Client: The target is the DUF6894 domain-containing protein from Afipia, and the binder is an antibody Fv with a heavy chain (HC) and a light chain (LC).

Target sequence: MRFHFNLADGKSVADKGNQDLDDAVQASEVAEEMAGRLLRERPSLAQKGYAIVVNDEEGAEVYRAKLSGRA

Starting binder sequence: VH: EVQLVESGGSVVQPGRALRLSCAASGITISDSRMYWVRQAPGKGLEWLGVIYSTDGTTYYADSVKGRFTISRDNSKNTLYLQMNSLRIEDTAVYYCAKGPYGSSSRSKSDDVWGQGTTVTVSS VL: QSVLTQPRSVSGSPGQSVTISCTGTSSDIRLGIFVSWYQQHPGKAPKFMIYDVSKRASGVPDRFSGSKSGNTASLIISGLQAEDEADYYCSSEIPLKGSVFGGGTQLTVL

The predicted pose of the binder on its target:
Amino acid sequence: MRFHFNLADGKSVADKGNQDLDDAVQASEVAEEMAGRLLRERPSLAQKGYAIVVNDEEGAEVYRAKLSGRA
Amino acid sequence: EVQLVESGGSVVQPGRALRLSCAASGITISDSRMYWVRQAPGKGLEWLGVIYSTDGTTYYADSVKGRFTISRDNSKNTLYLQMNSLRIEDTAVYYCAKGPYGSSSRSKSDDVWGQGTTVTVSS
Amino acid sequence: QSVLTQPRSVSGSPGQSVTISCTGTSSDIRLGIFVSWYQQHPGKAPKFMIYDVSKRASGVPDRFSGSKSGNTASLIISGLQAEDEADYYCSSEIPLKGSVFGGGTQLTVL
């Protein structure tokens, strides 16, 4: 199943690529790892509304990993 | 038609090891997310861990992390749960299950569970 | 303790509707699209009923439905039948932490 990953802050979107994964659950794992890695590399992104947004092939948002580790 | 059959459950003493098997038919286990769940007598369901089909990545519940290992043998179409350092609280019926999707061209499908195998840890 | 709270029991009469709730116990544990519901009759393996909050598994009657509002998911059973008497579990996937189950709800049909 193909999933699309984007870094978004509510104003702009940066493409983070596509991956073939088992399901949205595995895609959520990838998104959380990606968000965690990005925060470690750029701590200044924390709590600024950034998220890794995951869409399925139909364009539906299936998951969102916040770059704060908080809800 | 998908069928999962667990085996290997027995009565063992604390500190011992045991390996459970989950034989699959009607699916190829390397095409599906596979997981283990247990149910202690008179208690609810507890997820133990998962193996993903795409890369073999595993995740475990904190209660079993470091003691239990999920693996598979694709040539035998069989999922395994290696249980080490068994404790009395590991006494349960153990179920294997298939996730609703896989990496194949198969359509969306239901989650499928085996009938369970019983592990009793008693001194 | 489970991170998902369910009532211990609910009851209803044949033909009525019942709702079983499932609530995250922490603001850091949010129910998303990965909510599932399982039915378990005594001595039987759990049966998959609902996935992705509201999608019915194959062969599940349409009198079973699911929804979510905020951090609470609901399983709604309408047209209650004697065979619906069972234990019901919700579950949710928590990324990087695996799956969690609710404590289970015993449904009695009176």

Consultant: Every structure and every verdict on binding given here is computed by a model; none of it has been measured.

Client: I would like to ask whether threonine in place of HC Asp31 is predicted to be bad news for binding.

Consultant: No, the prediction is good news: plainly better than the start, so this variant becomes the parent. Residues are counted sequentially along each chain, and HC Asp31 sits in CDR-H1. Neither the old side chain nor the new one makes a steady contact with the target, so contacts don't explain the gain. Removing a negative charge that faces a largely acidic surface may help.

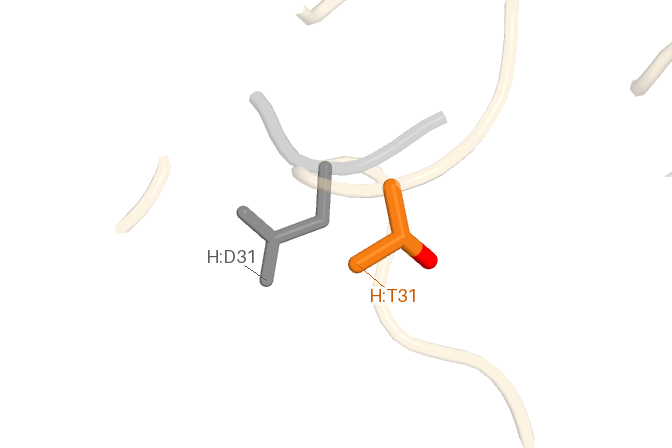
HC Asp31 to threonine, with the old side chain in gray and the new one in orange; no target residue, which would be blue, is close enough to be drawn. These views use one predicted model apiece and draw its polar contacts as dashes; a bond that most other predictions lack is treated as absent in the text.

Client: If lysine replaced HC Arg33, arginine replaced HC Ser103 and phenylalanine replaced LC Leu96, all together, would you predict a stronger or weaker binder?

Consultant: Stronger, by a plain margin, and all three replacements carry forward. In CDR-H1, Lys33 keeps the salt bridge to the target's Asp23 but gives up Arg33's packing on Val25 and its backbone hydrogen bond to Asp22. In CDR-H3, position 103 only grazes the target before and after. In CDR-L3, Phe96 packs on the target's Glu29, Glu32 and Glu33, where Leu96 reached only the first two, and its backbone hydrogen-bonds to Glu29. The broader aromatic ring may contribute, but the three effects can't be separated.

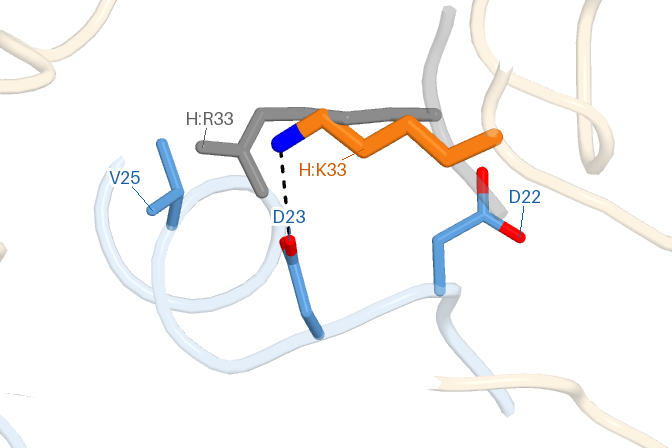
HC Arg33 to lysine, beside the target's Asp22, Asp23 and Val25.

Client: How would you describe the predicted impact of arginine in place of HC Ser53 together with tryptophan in place of LC Phe34?

Consultant: Negative, and heavily so; the parent stays. In the parent, Ser53 in CDR-H2 hydrogen-bonds to the target's Asp22 through both backbone and side chain, while Phe34 in CDR-L1 packs on Ala24, Val25, Ser28 and Tyr63. The model can't place the variant reliably, so its new contacts are unknown. Both new side chains are larger, and crowding is a plausible cause, though either one could be responsible.

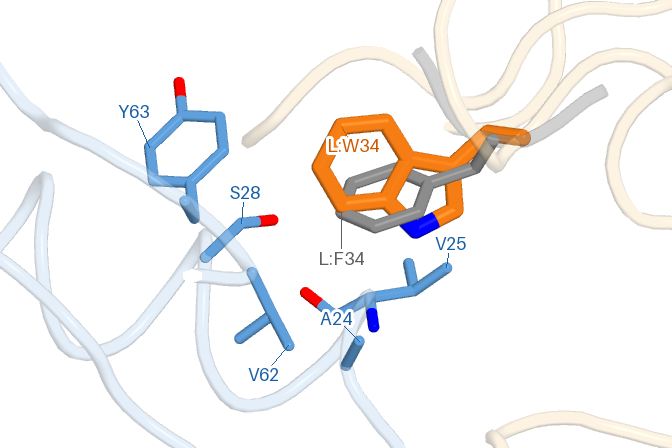
LC Phe34 to tryptophan, beside the target's Ala24, Val25, Ser28, Val62 and Tyr63.

Client: Does the variant with glutamate for HC Ser53, arginine for HC Tyr59 and asparagine for HC Tyr101 bind the target less or more avidly than the parent, by prediction?

Consultant: Far less avidly, so the parent is unchanged. Ser53 loses its place beside the target's Asp22, Tyr59 in CDR-H2 had hydrogen-bonded to and packed on Glu29, and Tyr101 in CDR-H3 had packed on Asp23. Again the model finds no dependable placement. Glutamate at 53 would probably be repelled by Asp22, but the trial doesn't show how much each replacement matters.

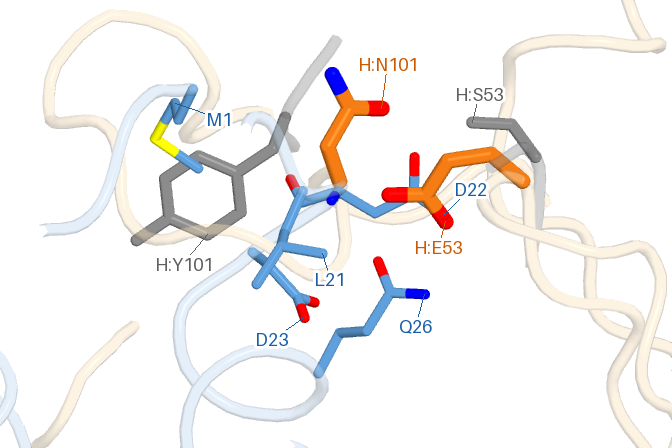
HC Tyr101 to asparagine and HC Ser53 to glutamate, with the variant laid onto the earlier pose, near the target's Met1, Leu21, Asp22, Asp23 and Gln26.

Client: Would you expect asparagine in place of HC Tyr59, with glycine in place of LC Arg30, to destabilise the complex?

Consultant: Yes, the complex is predicted to be strongly destabilised, and the parent stands. Asn59 loses both of Tyr59's contacts with the target's Glu29, and the whole pose shifts, weakening contacts from HC Lys33, LC Ile33 and LC Phe34. LC Arg30, in CDR-L1, has no steady contact to lose. Asparagine is probably too small to replace the tyrosine's packing, though the paired change leaves some doubt.

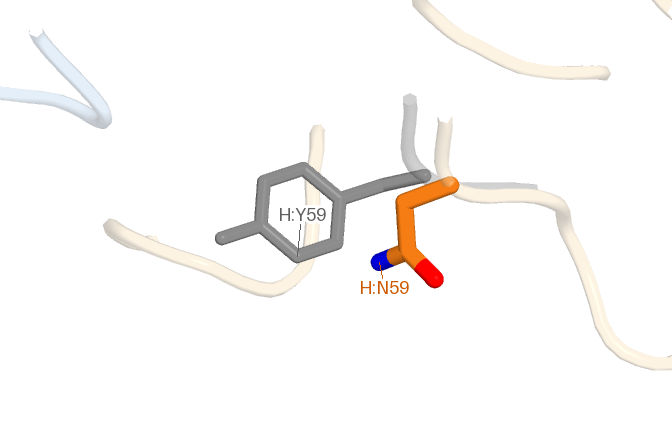
HC Tyr59 to asparagine, with the old binder laid onto the new pose; no target residue is close enough to be drawn.

Client: Is histidine in place of HC Tyr59, alongside phenylalanine in place of LC Arg30, likely to be bad news for binding?

Consultant: Yes, predicted bad news, but less severe; the parent is kept. His59 still hydrogen-bonds to and packs on the target's Glu29, and position 30 has no steady contact either way. Some contacts with Tyr63 and Asp22 rearrange, with gains as well as losses, so the contacts don't settle the matter. Losing Arg30's positive charge near an acidic surface might play a part.

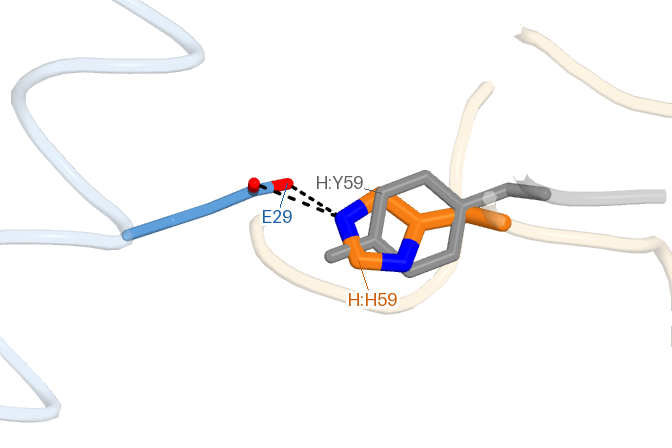
HC Tyr59 to histidine, beside the target's Glu29.

Client: If tryptophan alone replaced LC Phe96, would the predicted binder be stronger or weaker?

Consultant: Much weaker, and the parent remains. Trp96 keeps the backbone hydrogen bond to the target's Glu29 and the packing on Glu29 and Glu32, but loses Glu33. HC Tyr52 also stops packing on Glu29. With only one replacement made, the drop belongs to it; the likeliest reason is that tryptophan is too bulky here.

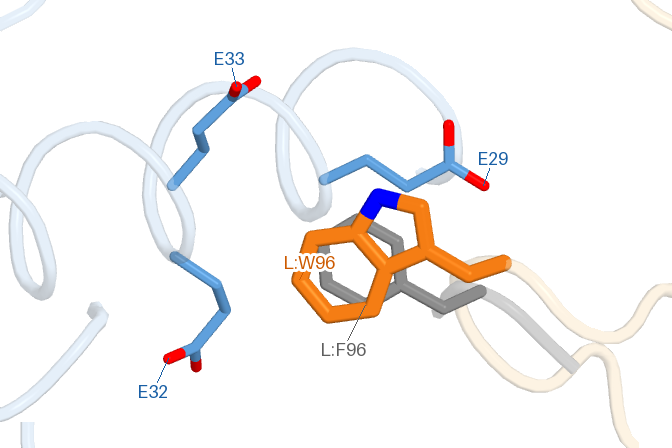
LC Phe96 to tryptophan, beside the target's Glu29, Glu32 and Glu33.

Client: What impact do you predict for serine in place of HC Tyr52 and glutamate in place of HC Asp55?

Consultant: Strongly negative, with no change of parent. Tyr52, in CDR-H2, packs on the target's Asp22, Gln26 and Glu29 and hydrogen-bonds to Glu29; Ser52 only grazes Asp22 and Gln26. Neighbouring Thr54 and Tyr59 lose hydrogen bonds too. Asp55 had little contact to begin with, so the loss of the large aromatic at 52 is the likelier cause, though not an isolated one.

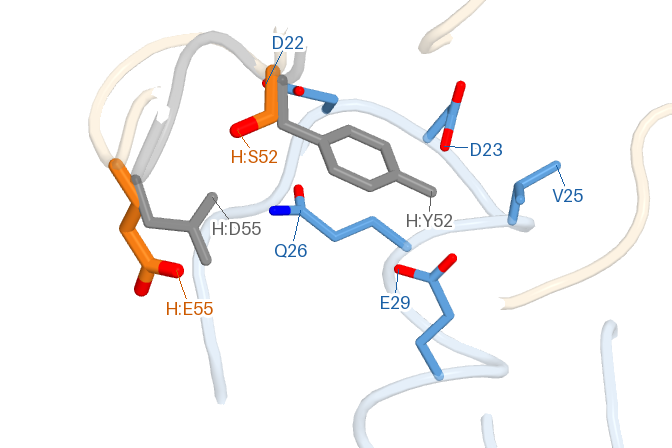
HC Tyr52 to serine and HC Asp55 to glutamate, near the target's Asp22, Asp23, Val25, Gln26 and Glu29.

Client: Would the variant with phenylalanine for HC Tyr59 and asparagine for HC Arg103 be predicted to bind less or more avidly than the parent?

Consultant: Far less avidly; the parent holds. Phe59 still packs on the target's Glu29 but has no hydroxyl, so the hydrogen bond goes. Arg103 had lightly touched Met1 and Asp22, whereas Asn103 lightly touches Val62 in a shifted pose. The missing hydroxyl and the missing positive charge are both plausible causes, and the trial can't choose between them.

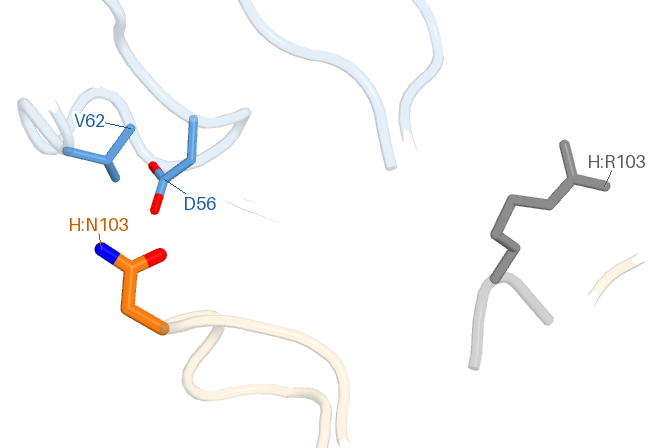
HC Arg103 to asparagine, with the old binder laid onto the new pose, near the target's Asp56 and Val62.

Client: Would you expect leucine in place of LC Ile33 to destabilise the complex?

Consultant: No, predicted stability stays about the same, and the parent is retained. Ile33, in CDR-L1, packs on the target's Tyr63, and Leu33 does likewise. The two side chains are similar in size and greasiness, which probably explains why the swap is neutral.

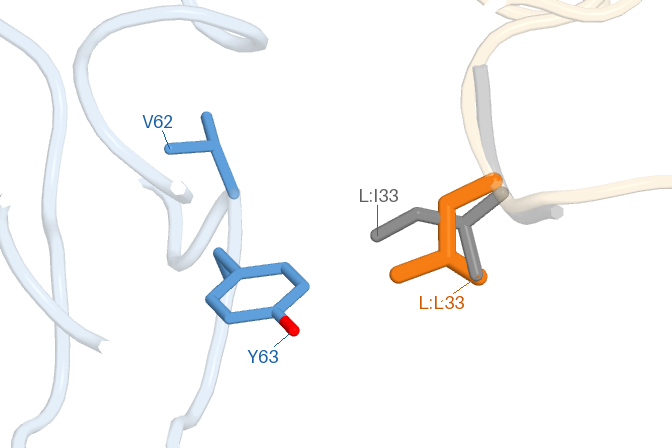
LC Ile33 to leucine, beside the target's Val62 and Tyr63.

Client: Is glycine in place of HC Tyr59, with nothing else altered, bad news for predicted binding?

Consultant: Yes, very bad news, and the parent stays. Gly59 has no side chain with which to pack on or hydrogen-bond to the target's Glu29. The pose shifts, and HC Lys33 stops packing on Asp22 and Asp23. New hydrogen bonds from Thr54 and Asp55 don't compensate. Here the loss can be assigned to position 59 itself.

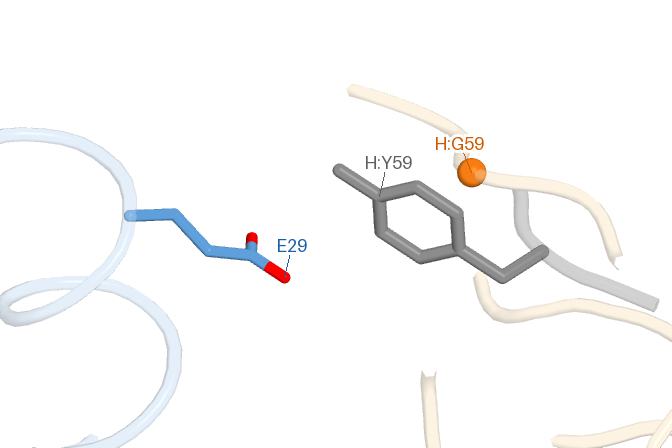
HC Tyr59 to glycine, beside the target's Glu29.

Client: If aspartate replaced HC Gly102 and leucine replaced LC Gly32, would you predict a stronger or weaker binder?

Consultant: Stronger, by a plain margin, so this variant is the new parent. Neither Asp102 in CDR-H3 nor Leu32 in CDR-L1 makes a steady contact with the target. The visible change is next door, where HC Tyr101 gains a hydrogen bond to the backbone of Met1. Replacing flexible glycines may steady the loops, but that is a guess, and credit can't be divided.

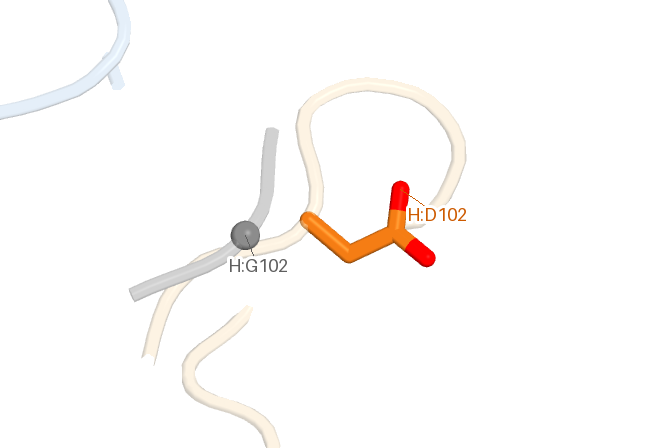
HC Gly102 to aspartate; no target residue is close enough to be drawn.

Client: How would isoleucine in place of LC Glu93 affect predicted binding?

Consultant: Negatively, to a moderate degree, and the parent is kept. Glu93, in CDR-L3, packs on the target's Val25 despite lying close to the like-charged Asp23. Ile93 keeps the packing and removes the repulsion, and LC Arg30 even gains a salt bridge to Glu32. Yet HC Tyr59 loses its hydrogen bond to Glu29, which may account for part of the decline.

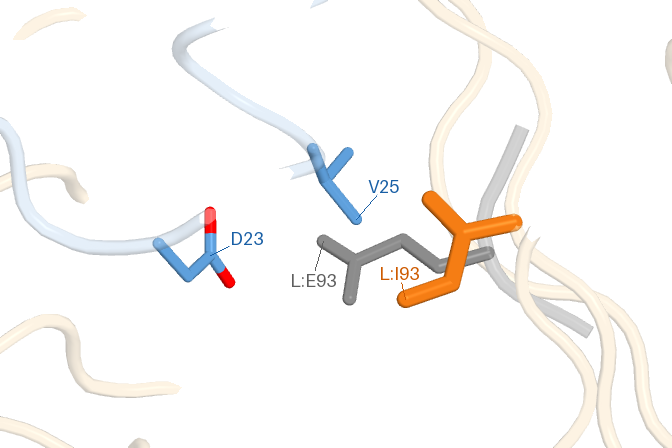
LC Glu93 to isoleucine, beside the target's Asp23 and Val25.

Client: Does the variant with glycine for HC Ser53, threonine for HC Tyr59 and glutamate for HC Tyr101 bind less or more avidly, by prediction?

Consultant: Far less avidly, leaving the parent in place. At stake are Ser53's hydrogen bonds to the target's Asp22, Tyr59's contacts with Glu29, and Tyr101's packing on Met1 and hydrogen bond to its backbone. The model gives no trustworthy placement for the variant. Losing two aromatic side chains at once is a likely contributor, but the shares are unknown.

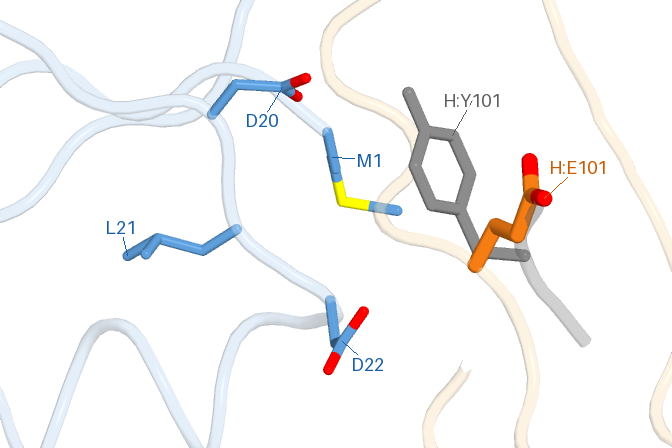
HC Tyr101 to glutamate, with the variant laid onto the earlier pose, near the target's Met1, Asp20, Leu21 and Asp22.

Client: Would tryptophan for HC Asp55, alanine for LC Pro95 and tyrosine for LC Phe96 be expected to destabilise the complex?

Consultant: Yes, severely, according to the prediction, and the parent stands. Trp55 gains packing on the target's Leu21 and Gln26, and Ala95 packs on Glu29. Tyr96 adds a hydrogen bond to Glu29's backbone but no longer packs on Glu32 or Glu33. The pose shifts and HC Tyr59 loses its packing on Glu29. New local contacts evidently don't make up for that disruption, whose source among the three is unclear.

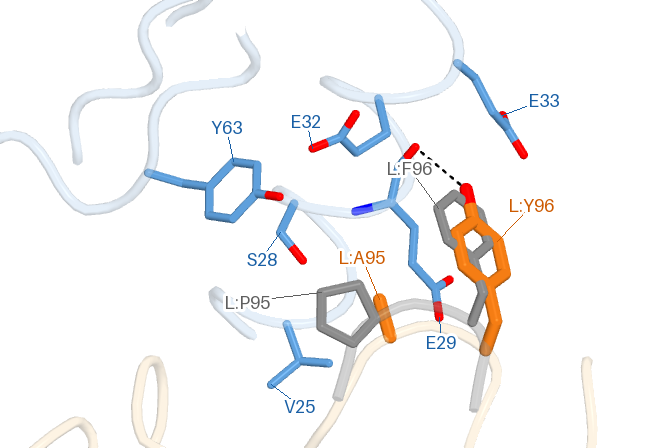
LC Phe96 to tyrosine and LC Pro95 to alanine, near the target's Val25, Ser28, Glu29, Glu32, Glu33 and Tyr63.

Client: Is asparagine for HC Ser32, isoleucine for HC Thr54 and tyrosine for LC Phe96 good or bad news for predicted binding?

Consultant: Bad news, though not drastic, and the parent is unchanged. Thr54 packs on the target's Leu21 and Gln26 and hydrogen-bonds to Gln26; Ile54, whose side chain can't hydrogen-bond, only brushes Asp22 and Gln26. Tyr96 again trades packing on Glu32 and Glu33 for a hydrogen bond to Glu29's backbone. Ser32 had only a light touch on Asp22. A new salt bridge from HC Lys108 to Glu57 doesn't rescue the variant, and the blame stays shared.

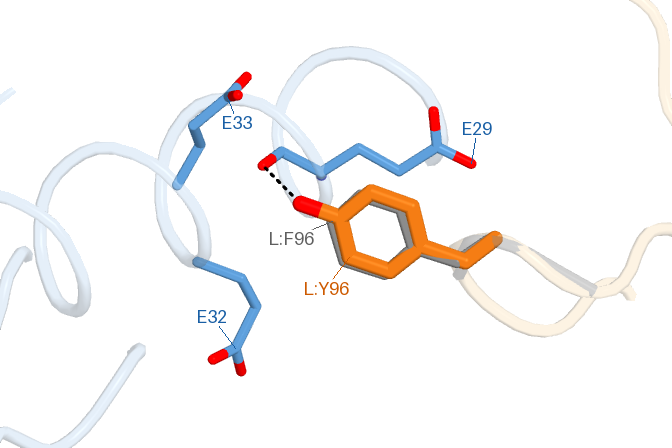
LC Phe96 to tyrosine, beside the target's Glu29, Glu32 and Glu33.

Client: Which design is the overall best?

Consultant: The parent that gained HC Asp102 and LC Leu32, which also carries HC Thr31, Lys33 and Arg103 and LC Phe96. It is predicted to be far better than the start.

Final binder sequence: VH: EVQLVESGGSVVQPGRALRLSCAASGITISTSKMYWVRQAPGKGLEWLGVIYSTDGTTYYADSVKGRFTISRDNSKNTLYLQMNSLRIEDTAVYYCAKGPYDRSSRSKSDDVWGQGTTVTVSS VL: QSVLTQPRSVSGSPGQSVTISCTGTSSDIRLLIFVSWYQQHPGKAPKFMIYDVSKRASGVPDRFSGSKSGNTASLIISGLQAEDEADYYCSSEIPFKGSVFGGGTQLTVL

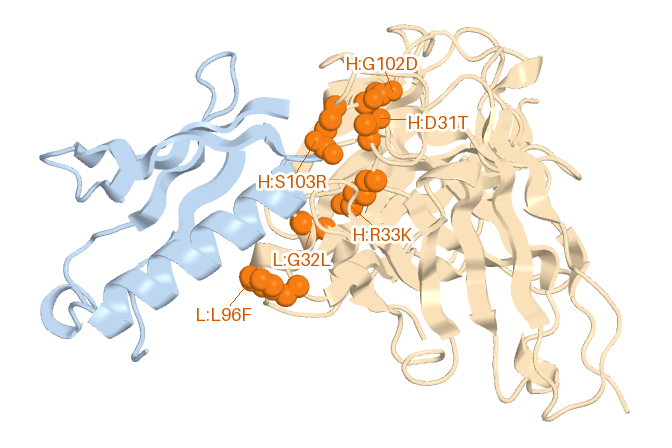
The whole final complex, with the target in pale blue, the binder in pale orange and the side chains that differ from the start as orange spheres.

Client: What, then, does this target want from a binder?

Consultant: The predictions favor aromatic side chains set among well-placed polar and positive ones, against a surface rich in acid. HC Tyr59 is the clearest requirement: glycine alone is ruinous, and no substitute tried there, always with other changes, does well. It needs both bulk and a hydrogen bond to Glu29. HC Tyr52 and Tyr101 also appear to need their aromatic rings, though they were only changed in company.

LC Phe96 suits the patch formed by Glu29, Glu32 and Glu33. Tryptophan alone fails there, and tyrosine appears only in losing combinations. LC Phe34 fills the pocket around Ala24, Val25, Ser28 and Tyr63, and enlarging it looks risky. LC Ile33 tolerates leucine, so a medium greasy side chain is enough.

At HC 53 and 54, small hydroxyl-bearing residues are the safer choice, beside Asp22 and Gln26. Positive charge is well used at HC Lys33, Arg103 and Arg106 and LC Lys55, which pair with Asp23, Asp22, Glu57 and Asp56. Avoid adding negative charge beside Asp22, but don't apply charge rules blindly: LC Glu93 sits near Asp23, and replacing it with isoleucine is still predicted to hurt.